The target is a RelE/ParE family toxin of a type II toxin-antitoxin system, from Phyllobacteriaceae; the sequence may be one domain of it. Toxins of this family are typically held in check by a partner antitoxin protein.

Target sequence: MAYRLIFAPLAERDLAEIEAFISVESPLAAQRMILRFEKAAMMLTERPYVGAPVLLPKRRGLRKWTVSPYVIFYRIADEELQIVRILHSARDIHRQLPTE

The binder is an antibody Fv, with a heavy chain (VH) and a light chain (VL), each numbered sequentially from its first residue.

Starting binder, VH then VL: VH: QVQLVESGGGVVQPGRSLRLSCAASGFTFSGSYMHWVRQAPGKGLEWVAVIYPLFRLKYYTDSVKGRFTISRDNSKNTLYLQMNTLRAEDTAVYYCARQYIDLDTDTILGMDVWGKGTTVTVSS VL: DIQMTQSPSSLSASVGDRVTITCRASQSIEDALNWYQQKPGKAPKLLIYAASNLQSGVPSRFSGSGSGTDFTLTISSLQPEDFATYYCQQLYSYPRTFGGGTKVEIK

Predicted complex (target, then binder):
């Protein structure tokens, strides 16, 4: 059973910023990175519980899935797979992830 | 069979709007990169826009930015092009096209499926 | 924007001729180039992707070569069904851009 894929506005912005950042050096690498995110998102709609739980205070069922060097943060609700953020693994996730 | 069918073309005055539709069948529309390409009478091909399958990423040729909006409804297997503030130079046959992506190799291939086109004529 | 300059704009050839069409990019596009064939009143058809890879169902007389800025489409022995207009397209960056086209006519 596949969940319906939903992107939060901040996740859409994250994706656009990542594409733009990589494109400065290599437009082709940027396109390949986007494909890797799409592949991961499709897999998560089929197997939503494979991502690790985010163990931080005030999270609401938030999970993570790594697409190196980035991490997809998502939650499962109402037959939806909701992509909340896509962040570089080196960033301070306490400041970047929404609180409940 | 894999098929794309455009509709919504017509004759309109400058400054008016049209919405084009592209109905897809025979493939997984929700996983496909979708494009609009146009061809003015007696002229070459011009790429217009793309919309990504899973994201709201969209790109446009410069001459249509701010006037045209590409969108998709994956539940209806339909691609759209909202064309506002139409100009005479927008007169063309408009094609929708699918871009194949090999997810096993992460390879972006060419536009391998095209519709037959719908004609937009902008004249006073 | 990456400009694609295609030459010649038209040519006349006989059945059996070797035909060569060139496409030049205004900057390096690596191998991110496709070739399309279009017959009058029809939608384009993909021939070659990634500069040199033959699309499924396309006859082996078609071949593509080049990388960087200079690309070539070759038809080794022209057939009656090959009279058409040919376009290159770069897929390196946005906006995607086509060459101006090469019309291949029967002599």
């Amino acid at each position: 059973m596949a969940y319906r894929l939903i992107f939060a506005p901040l996740a859409e912005r994250d994706l656009a910023e990542i594409e733009a950042f990589i494109s400065v050096e290599s437009p082709l690498a940027a396109q390949r990175m986007i494909l890797r995110f799409e592949k991961a998102a499709m897999m998560l709609t089929e197997r939503p519980y494979v991502g690790a739980p985010v163990l931080l205070p005030k999270r609401r069922g938030l999970r993570k899935w790594t697409v190196s060097p980035y991490v997809i943060f998502y939650r499962i609700a109402d037959e939806e797979l909701q992509i909340v953020r896509i962040l570089h693994s080196a960033r301070d996730i306490h400041r970047q992830l929404p609180t409940e | 069979q894999v098929q794309l069918v455009e509709s919504g073309g017509g004759v309109v005055q400058p400054g008016r709007s049209l919405r084009l539709s592209c109905a897809a069948s025979g493939f997984t529309f929700s996983g496909s990169y979708m494009h609009w390409v146009r061809q003015a009478p007696g002229k070459g091909l011009e790429w217009v826009a793309v919309i990504y399958p899973l994201f709201r990423l969209k790109y446009y040729t410069d001459s249509v930015k701010g006037r045209f909006t590409i969108s998709r409804d994956n539940s209806k297997n339909t691609l759209y092009l909202q064309m506002n503030t139409l100009r005479a130079e927008d007169t063309a046959v408009y094609y929708c096209a699918r871009q194949y992506i090999d997810l096993d190799t992460d390879t972006i291939l060419g536009m391998d499926v095209w519709g037959k086109g719908t004609t937009v004529t902008v004249s006073s | 924007d990456i400009q694609m300059t295609q030459s010649p704009s038209s040519l006349s050839a006989s059945v059996g001729d070797r035909v060569t069409i060139t496409c030049r990019a205004s900057q390096s596009i690596e191998d991110a180039l496709n070739w399309y064939q279009q017959k009058p009143g029809k939608a384009p058809k993909l021939l070659i992707y990634a500069a040199s890879n033959l699309q499924s169902g396309v006859p082996s007389r078609f071949s593509g070569s080049g990388s960087g800025t200079d690309f070539t489409l070759t038809i080794s022995s022209l057939q009656p069904e090959d009279f058409a207009t040919y376009y290159c397209q770069q897929l390196y960056s946005y906006p995607r851009t086509f060459g101006g086209g090469t019309k291949v006519e029967i002599k």

The site is mostly helical. Leu15, Ile34, Leu35 and Met42 give it greasy patches, with Leu5 and Phe7 from neighboring strands. Around them sit charges: acidic Glu19 and Glu38, basic Arg32, Arg36 and Lys39. Pro27 and Leu28 mark one edge, near Gln31. Structures and verdicts here are all computed; nothing has been measured. Each variant is compared with the parent, the best design so far.

The first variant is Tyr33His in VH. Tyr33, in CDR-H1, lies against target Leu35 and Glu38 and hydrogen-bonds to Glu38. The swap makes the design more likely to bind, by the model, and His33 enters the parent. It keeps the Glu38 hydrogen bond but gives up Leu35. Perhaps a smaller, still polar ring suits this acidic spot better.

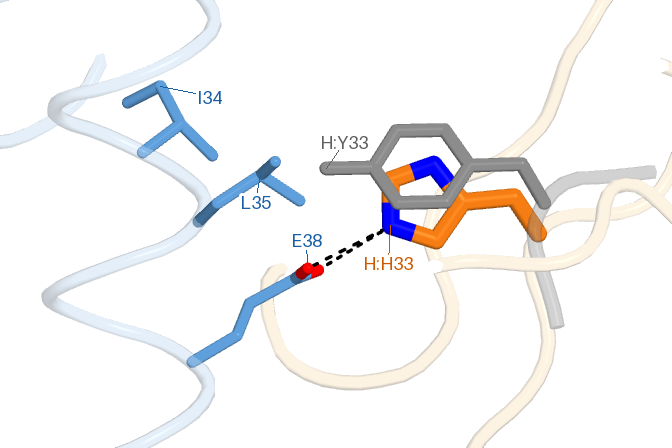
Tyr33His in VH, old side chain gray and new one orange, with target Ile34, Leu35 and Glu38 in blue. Here and below, any dashes link polar atoms that lie close in one sampled model; only those that persist from model to model count as bonds in the text.

Next comes Phe55Met in VH. Phe55, in CDR-H2, fills a pocket formed by target Phe7, Leu15, Ile34, Phe37 and Glu38. In silico the variant performs about as well as the parent, which stays unchanged. Met55 has no steady contact in the new model, so the contacts do not explain the even result.

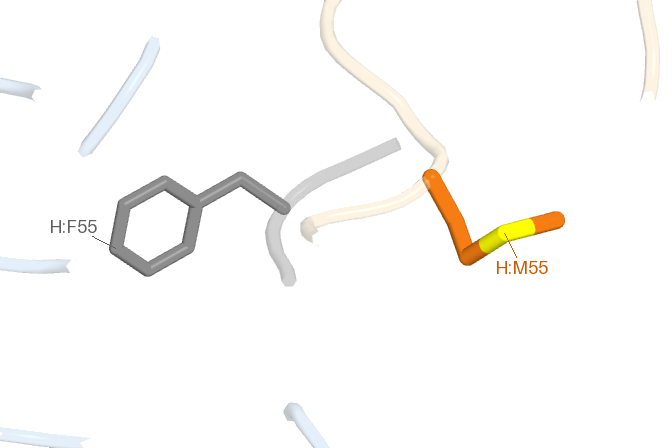
Phe55Met in VH, with the old binder laid onto the new pose and no target residue close enough to be drawn.

Two neighbors in CDR-H2 change together: Pro53Ala + Leu54Ile in VH. Pro53 rests on target Glu38; Leu54 touches Leu5, Glu38 and Met42. The pair outperforms the parent in silico and is carried forward. The backbones of Ala53 and Ile54 now both hydrogen-bond to Glu38, and Ile54 also reaches Phe7. Losing proline's ring may free the loop to make these bonds, though the two swaps cannot be separated.

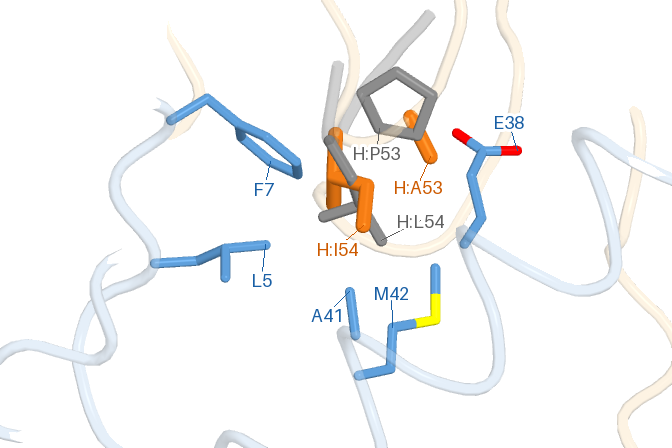
Pro53Ala + Leu54Ile in VH, with target Leu5, Phe7, Glu38, Ala41 and Met42.

The following variant spans both chains: Thr107Val in VH + Asp31Gly in VL. Thr107 only grazes target Leu35, while Asp31, in CDR-L1, forms a salt bridge with Arg32. By the model, binding is about as likely as before, and the parent stands. Val107 still grazes Leu35; Gly31, without a charged side chain, has no steady contact. That salt bridge may add little, unless Val107 offsets its loss.

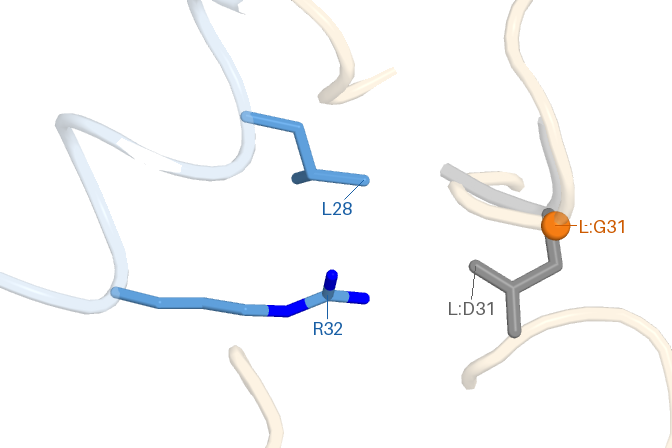
Asp31Gly in VL, with target Leu28 and Arg32.

Tyr52His in VH returns to CDR-H2, where Tyr52 lies against target Ile34 and Glu38. The variant matches the parent in silico, so Tyr52 remains. His52 makes only marginal contact with the same two residues, and Ile54 loses Leu5 and Phe7. The modelled interface looks thinner, yet the verdict does not move; the contacts leave that unexplained.

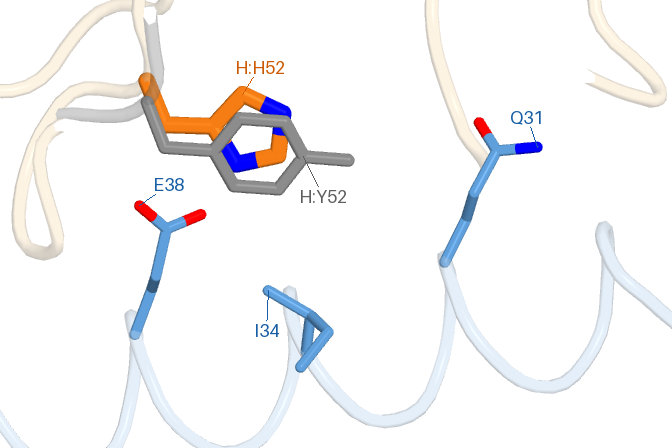
Tyr52His in VH, with target Gln31, Ile34 and Glu38.

Phe55Leu + Ile101Leu, both in VH, alters two greasy contacts. Phe55 still fills its pocket; Ile101, in CDR-H3, covers target Leu35, Lys39 and Met42. There is no real change in predicted binding, and neither swap is kept. Leu55 holds Phe7 and Glu38, adding a backbone hydrogen bond to Glu38, while Leu101 keeps only Leu35. Both replacements remain greasy, which may be why this pair is tolerated.

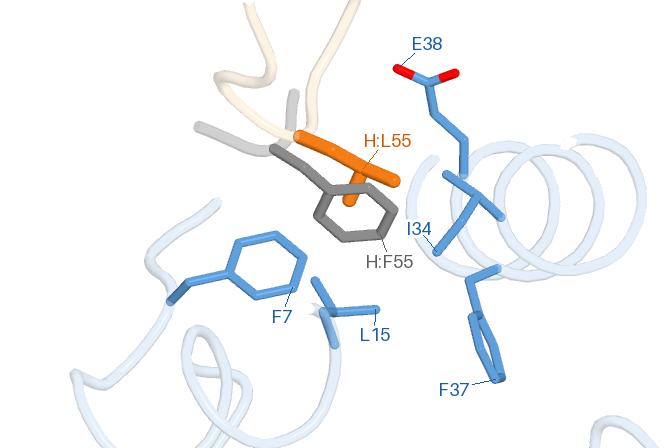
Phe55Leu in VH, with target Phe7, Leu15, Ile34, Phe37 and Glu38.

Asp106Gly in VH acts on CDR-H3 alone. Asp106 forms salt bridges with target Arg36 and Lys39. Without it, the design is less likely to bind, by the model, and Asp106 stays. Gly106 merely brushes Leu35, and nearby contacts with Lys39 from Ile101 and Asp102 disappear. The likely cause is the loss of a negative charge facing two positive ones.

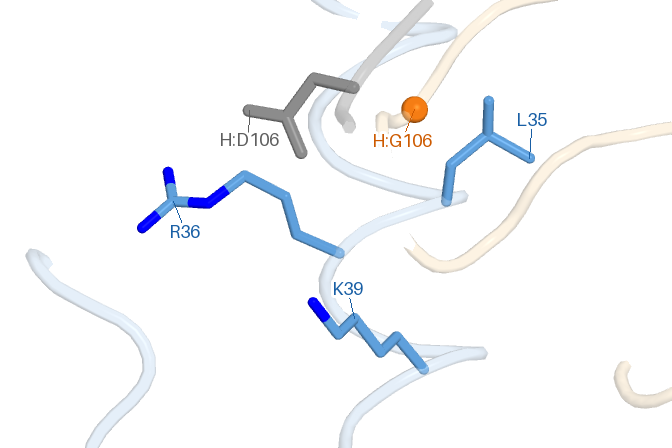
Asp106Gly in VH, with target Leu35, Arg36 and Lys39.

Ala53Val in VH + Ala32Ile in VL enlarges two small side chains. Ala53 offers a backbone hydrogen bond to target Glu38; VL Ala32 sits against Leu28. The variant underperforms in silico, so both alanines remain. Val53 keeps the hydrogen bond and Ile32 keeps Leu28, but Ile54 loses Leu5 and Met42, and Phe55 loses Phe7. Added bulk may disturb the neighboring fit, though which swap matters is unclear.

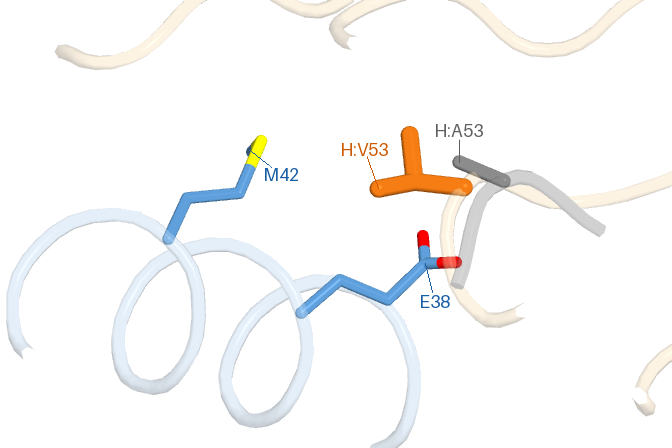
Ala53Val in VH, with target Glu38 and Met42.

Ala53Phe + Leu57Pro in VH tries a larger group at 53 and a rigid one at 57. Ala53 has its backbone bond to target Glu38, and Leu57 covers Leu15 and Ile34. Predicted binding is worse, and the parent is unchanged. Phe53 retains the bond and gains contact with Glu38 and Met42, but Pro57 touches nothing steadily. Loss of the greasy contact at 57 is a plausible reason; the pairing leaves it unproven.

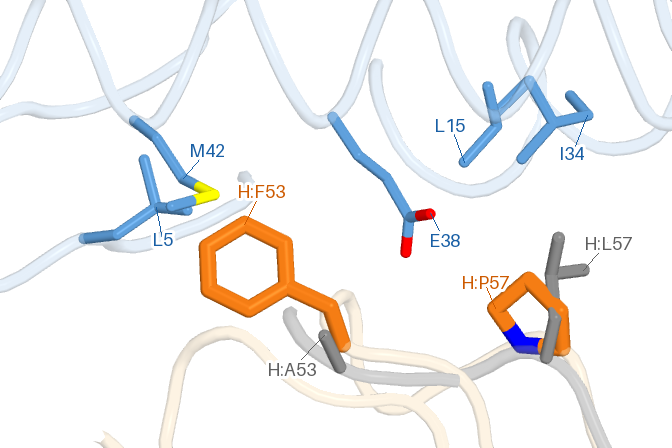
Ala53Phe + Leu57Pro in VH, with target Leu5, Leu15, Ile34, Glu38 and Met42.

Tyr52His + Leu57Arg in VH revisits both positions. Tyr52 lies on target Ile34 and Glu38, Leu57 on Leu15 and Ile34. This variant is more likely to bind, by the model, and becomes the parent. His52 again makes marginal contact, whereas Arg57 keeps both greasy neighbors and adds a salt bridge with Glu19. Phe55 also gains Leu5 and Ala41. Since Tyr52His alone changed little in the earlier parent, Arg57's charge is the likelier source of the gain, though the two may cooperate.

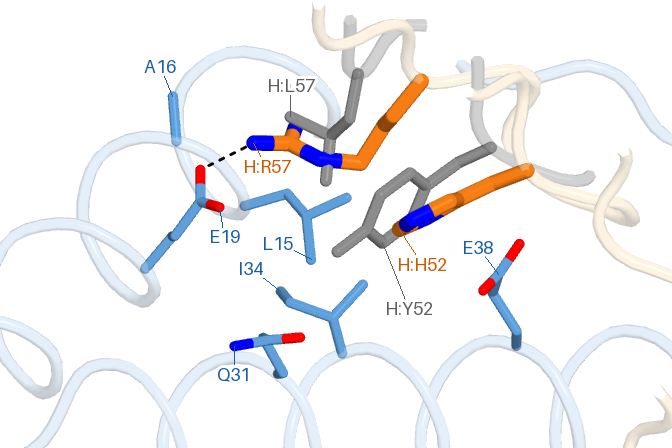
Tyr52His + Leu57Arg in VH, with target Leu15, Ala16, Glu19, Gln31, Ile34 and Glu38.

Thr105Gln + Ile108Gln in VH makes CDR-H3 more polar. Thr105 hydrogen-bonds through its backbone to target Lys39; Ile108 covers Gln31 and Arg32. The variant falls behind the parent in silico and is dropped. Gln108 gains a hydrogen bond to Gln31 and touches Leu35, but Gln105 has no steady contact, and His33 loses its bond to Glu38. One new polar bond may not repay those losses; the blame cannot be divided.

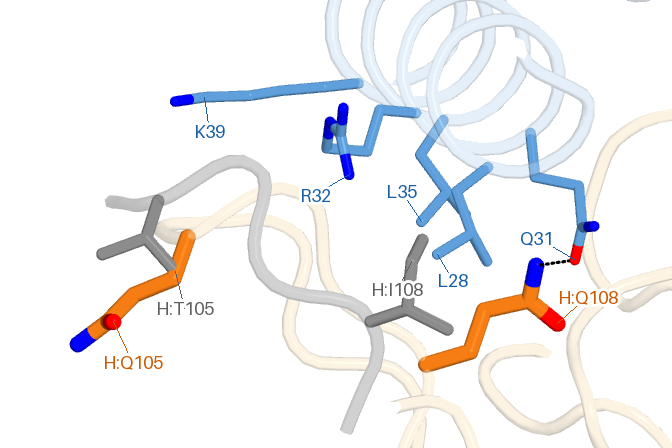
Thr105Gln + Ile108Gln in VH, with target Leu28, Gln31, Arg32, Leu35 and Lys39.

Ile101Pro in VH is a single swap in the same loop. Ile101 covers target Leu35 and Lys39. The model makes binding far less likely, and Ile101 is retained. Pro101 barely meets Leu35, and Phe55 loses Leu5. Proline's rigid ring probably fits this stretch of loop poorly.

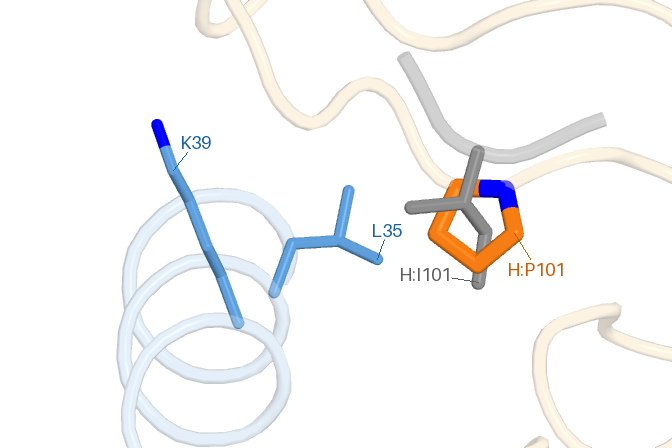
Ile101Pro in VH, with target Leu35 and Lys39.

Arg57Leu in VH + Leu91Asp in VL takes position 57 back to leucine. Arg57 has its salt bridge with target Glu19 and its cover over Leu15 and Ile34; VL Leu91 hydrogen-bonds to Gln31 through its backbone. The variant underperforms in silico, and Arg57 and Leu91 stay. Leu57 only grazes Ile34, while Asp91 keeps the backbone bond. The missing charge pair with Glu19 may explain the drop, but Asp91 could contribute.

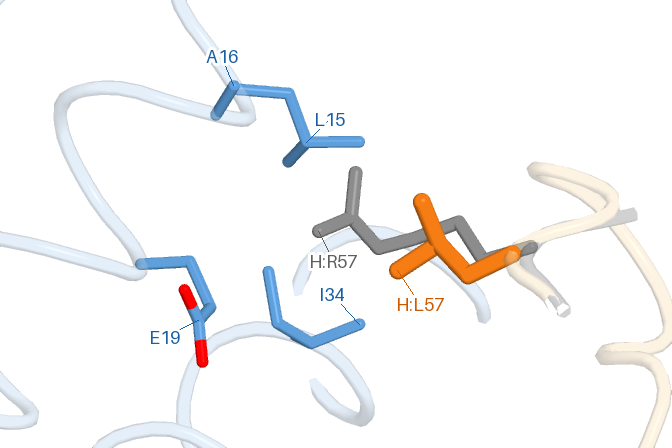
Arg57Leu in VH, with target Leu15, Ala16, Glu19 and Ile34.

Phe55Leu in VH + Arg96Ser in VL follows. Phe55 now reaches target Leu5, Phe7, Leu15, Phe37, Glu38 and Ala41; VL Arg96 hydrogen-bonds to Gln31. Predicted binding falls sharply, and the parent holds. Leu55 keeps Phe7, Leu15 and Glu38 but loses the rest, and Ser96 makes no steady contact. Both side chains are shorter, so reduced reach is a reasonable suspect, but neither swap can be singled out.

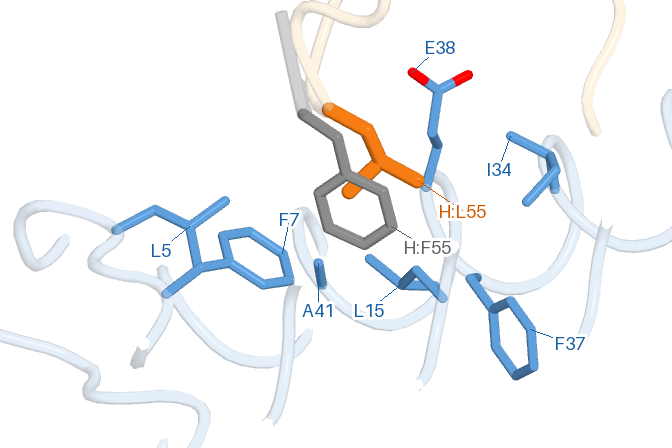
Phe55Leu in VH, with target Leu5, Phe7, Leu15, Ile34, Phe37, Glu38 and Ala41.

Tyr92Leu in VL tests CDR-L3 alone. Tyr92 lies on target Pro27 and Leu28, with backbone hydrogen bonds to Leu28 and Gln31. The variant is less likely to bind, by the model, so Tyr92 stays. Leu92 still covers Pro27 and Leu28 but loses the backbone bond to Leu28, and Ser93 leaves Pro27. Tyrosine's broad aromatic ring may suit this edge better than leucine.

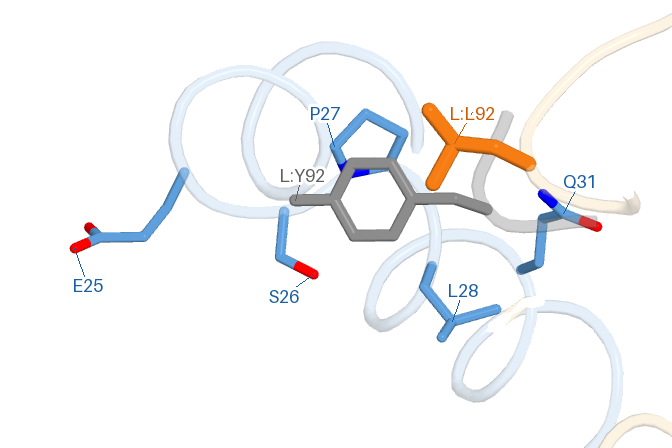
Tyr92Leu in VL, with target Glu25, Ser26, Pro27, Leu28 and Gln31.

Leu103Trp + Thr105Asp in VH alters CDR-H3 near target Lys39. Leu103 rests on Lys39, and Thr105 hydrogen-bonds to it through its backbone. The variant and the parent come out level in silico, so the parent is kept. Trp103 and Asp105 preserve those respective contacts, which probably explains the small effect.

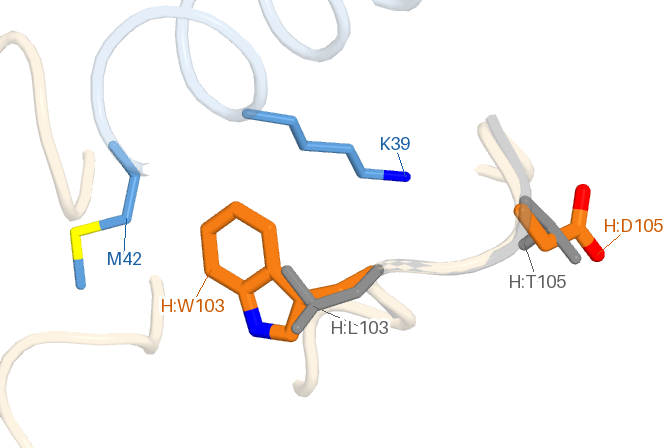
Leu103Trp + Thr105Asp in VH, with target Lys39 and Met42.

The overall best is therefore the parent set by Tyr52His + Leu57Arg, which also carries Tyr33His, Pro53Ala and Leu54Ile. By the model, it is far more likely to bind than the starting design.

Final binder, VH then VL: VH: QVQLVESGGGVVQPGRSLRLSCAASGFTFSGSHMHWVRQAPGKGLEWVAVIHAIFRRKYYTDSVKGRFTISRDNSKNTLYLQMNTLRAEDTAVYYCARQYIDLDTDTILGMDVWGKGTTVTVSS VL: DIQMTQSPSSLSASVGDRVTITCRASQSIEDALNWYQQKPGKAPKLLIYAASNLQSGVPSRFSGSGSGTDFTLTISSLQPEDFATYYCQQLYSYPRTFGGGTKVEIK

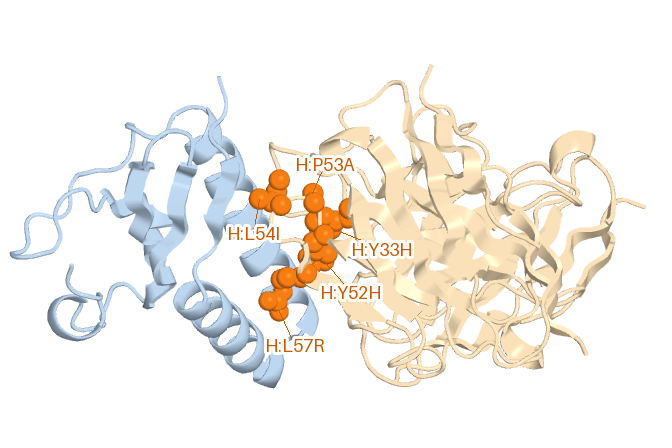
The whole final complex, target pale blue and binder pale orange, with side chains that differ from the start as orange spheres.

The predictions favor a binder that matches both grease and charge. In VH, position 33 does better with histidine than tyrosine beside Glu38. Position 53 seems to want a small residue: alanine arrives in a winning pair, and valine and phenylalanine both appear in losing ones. Position 57 favors arginine, which can cover Leu15 and Ile34 while pairing with Glu19. Position 106 needs its negative charge near Arg36 and Lys39, and 101 wants a greasy, flexible residue, not proline.

In VL, Tyr92 is favored over leucine against Pro27 and Leu28. Other positions are less settled. Phe55 makes the broadest greasy contact, yet smaller replacements are tolerated in earlier parents and accompany a steep loss only alongside Arg96Ser. VH 52 looks permissive, as do 103 and 105 when their contacts with Lys39 survive. What to avoid is clearest where single swaps speak: removing Asp106, placing proline at 101, or trimming Tyr92.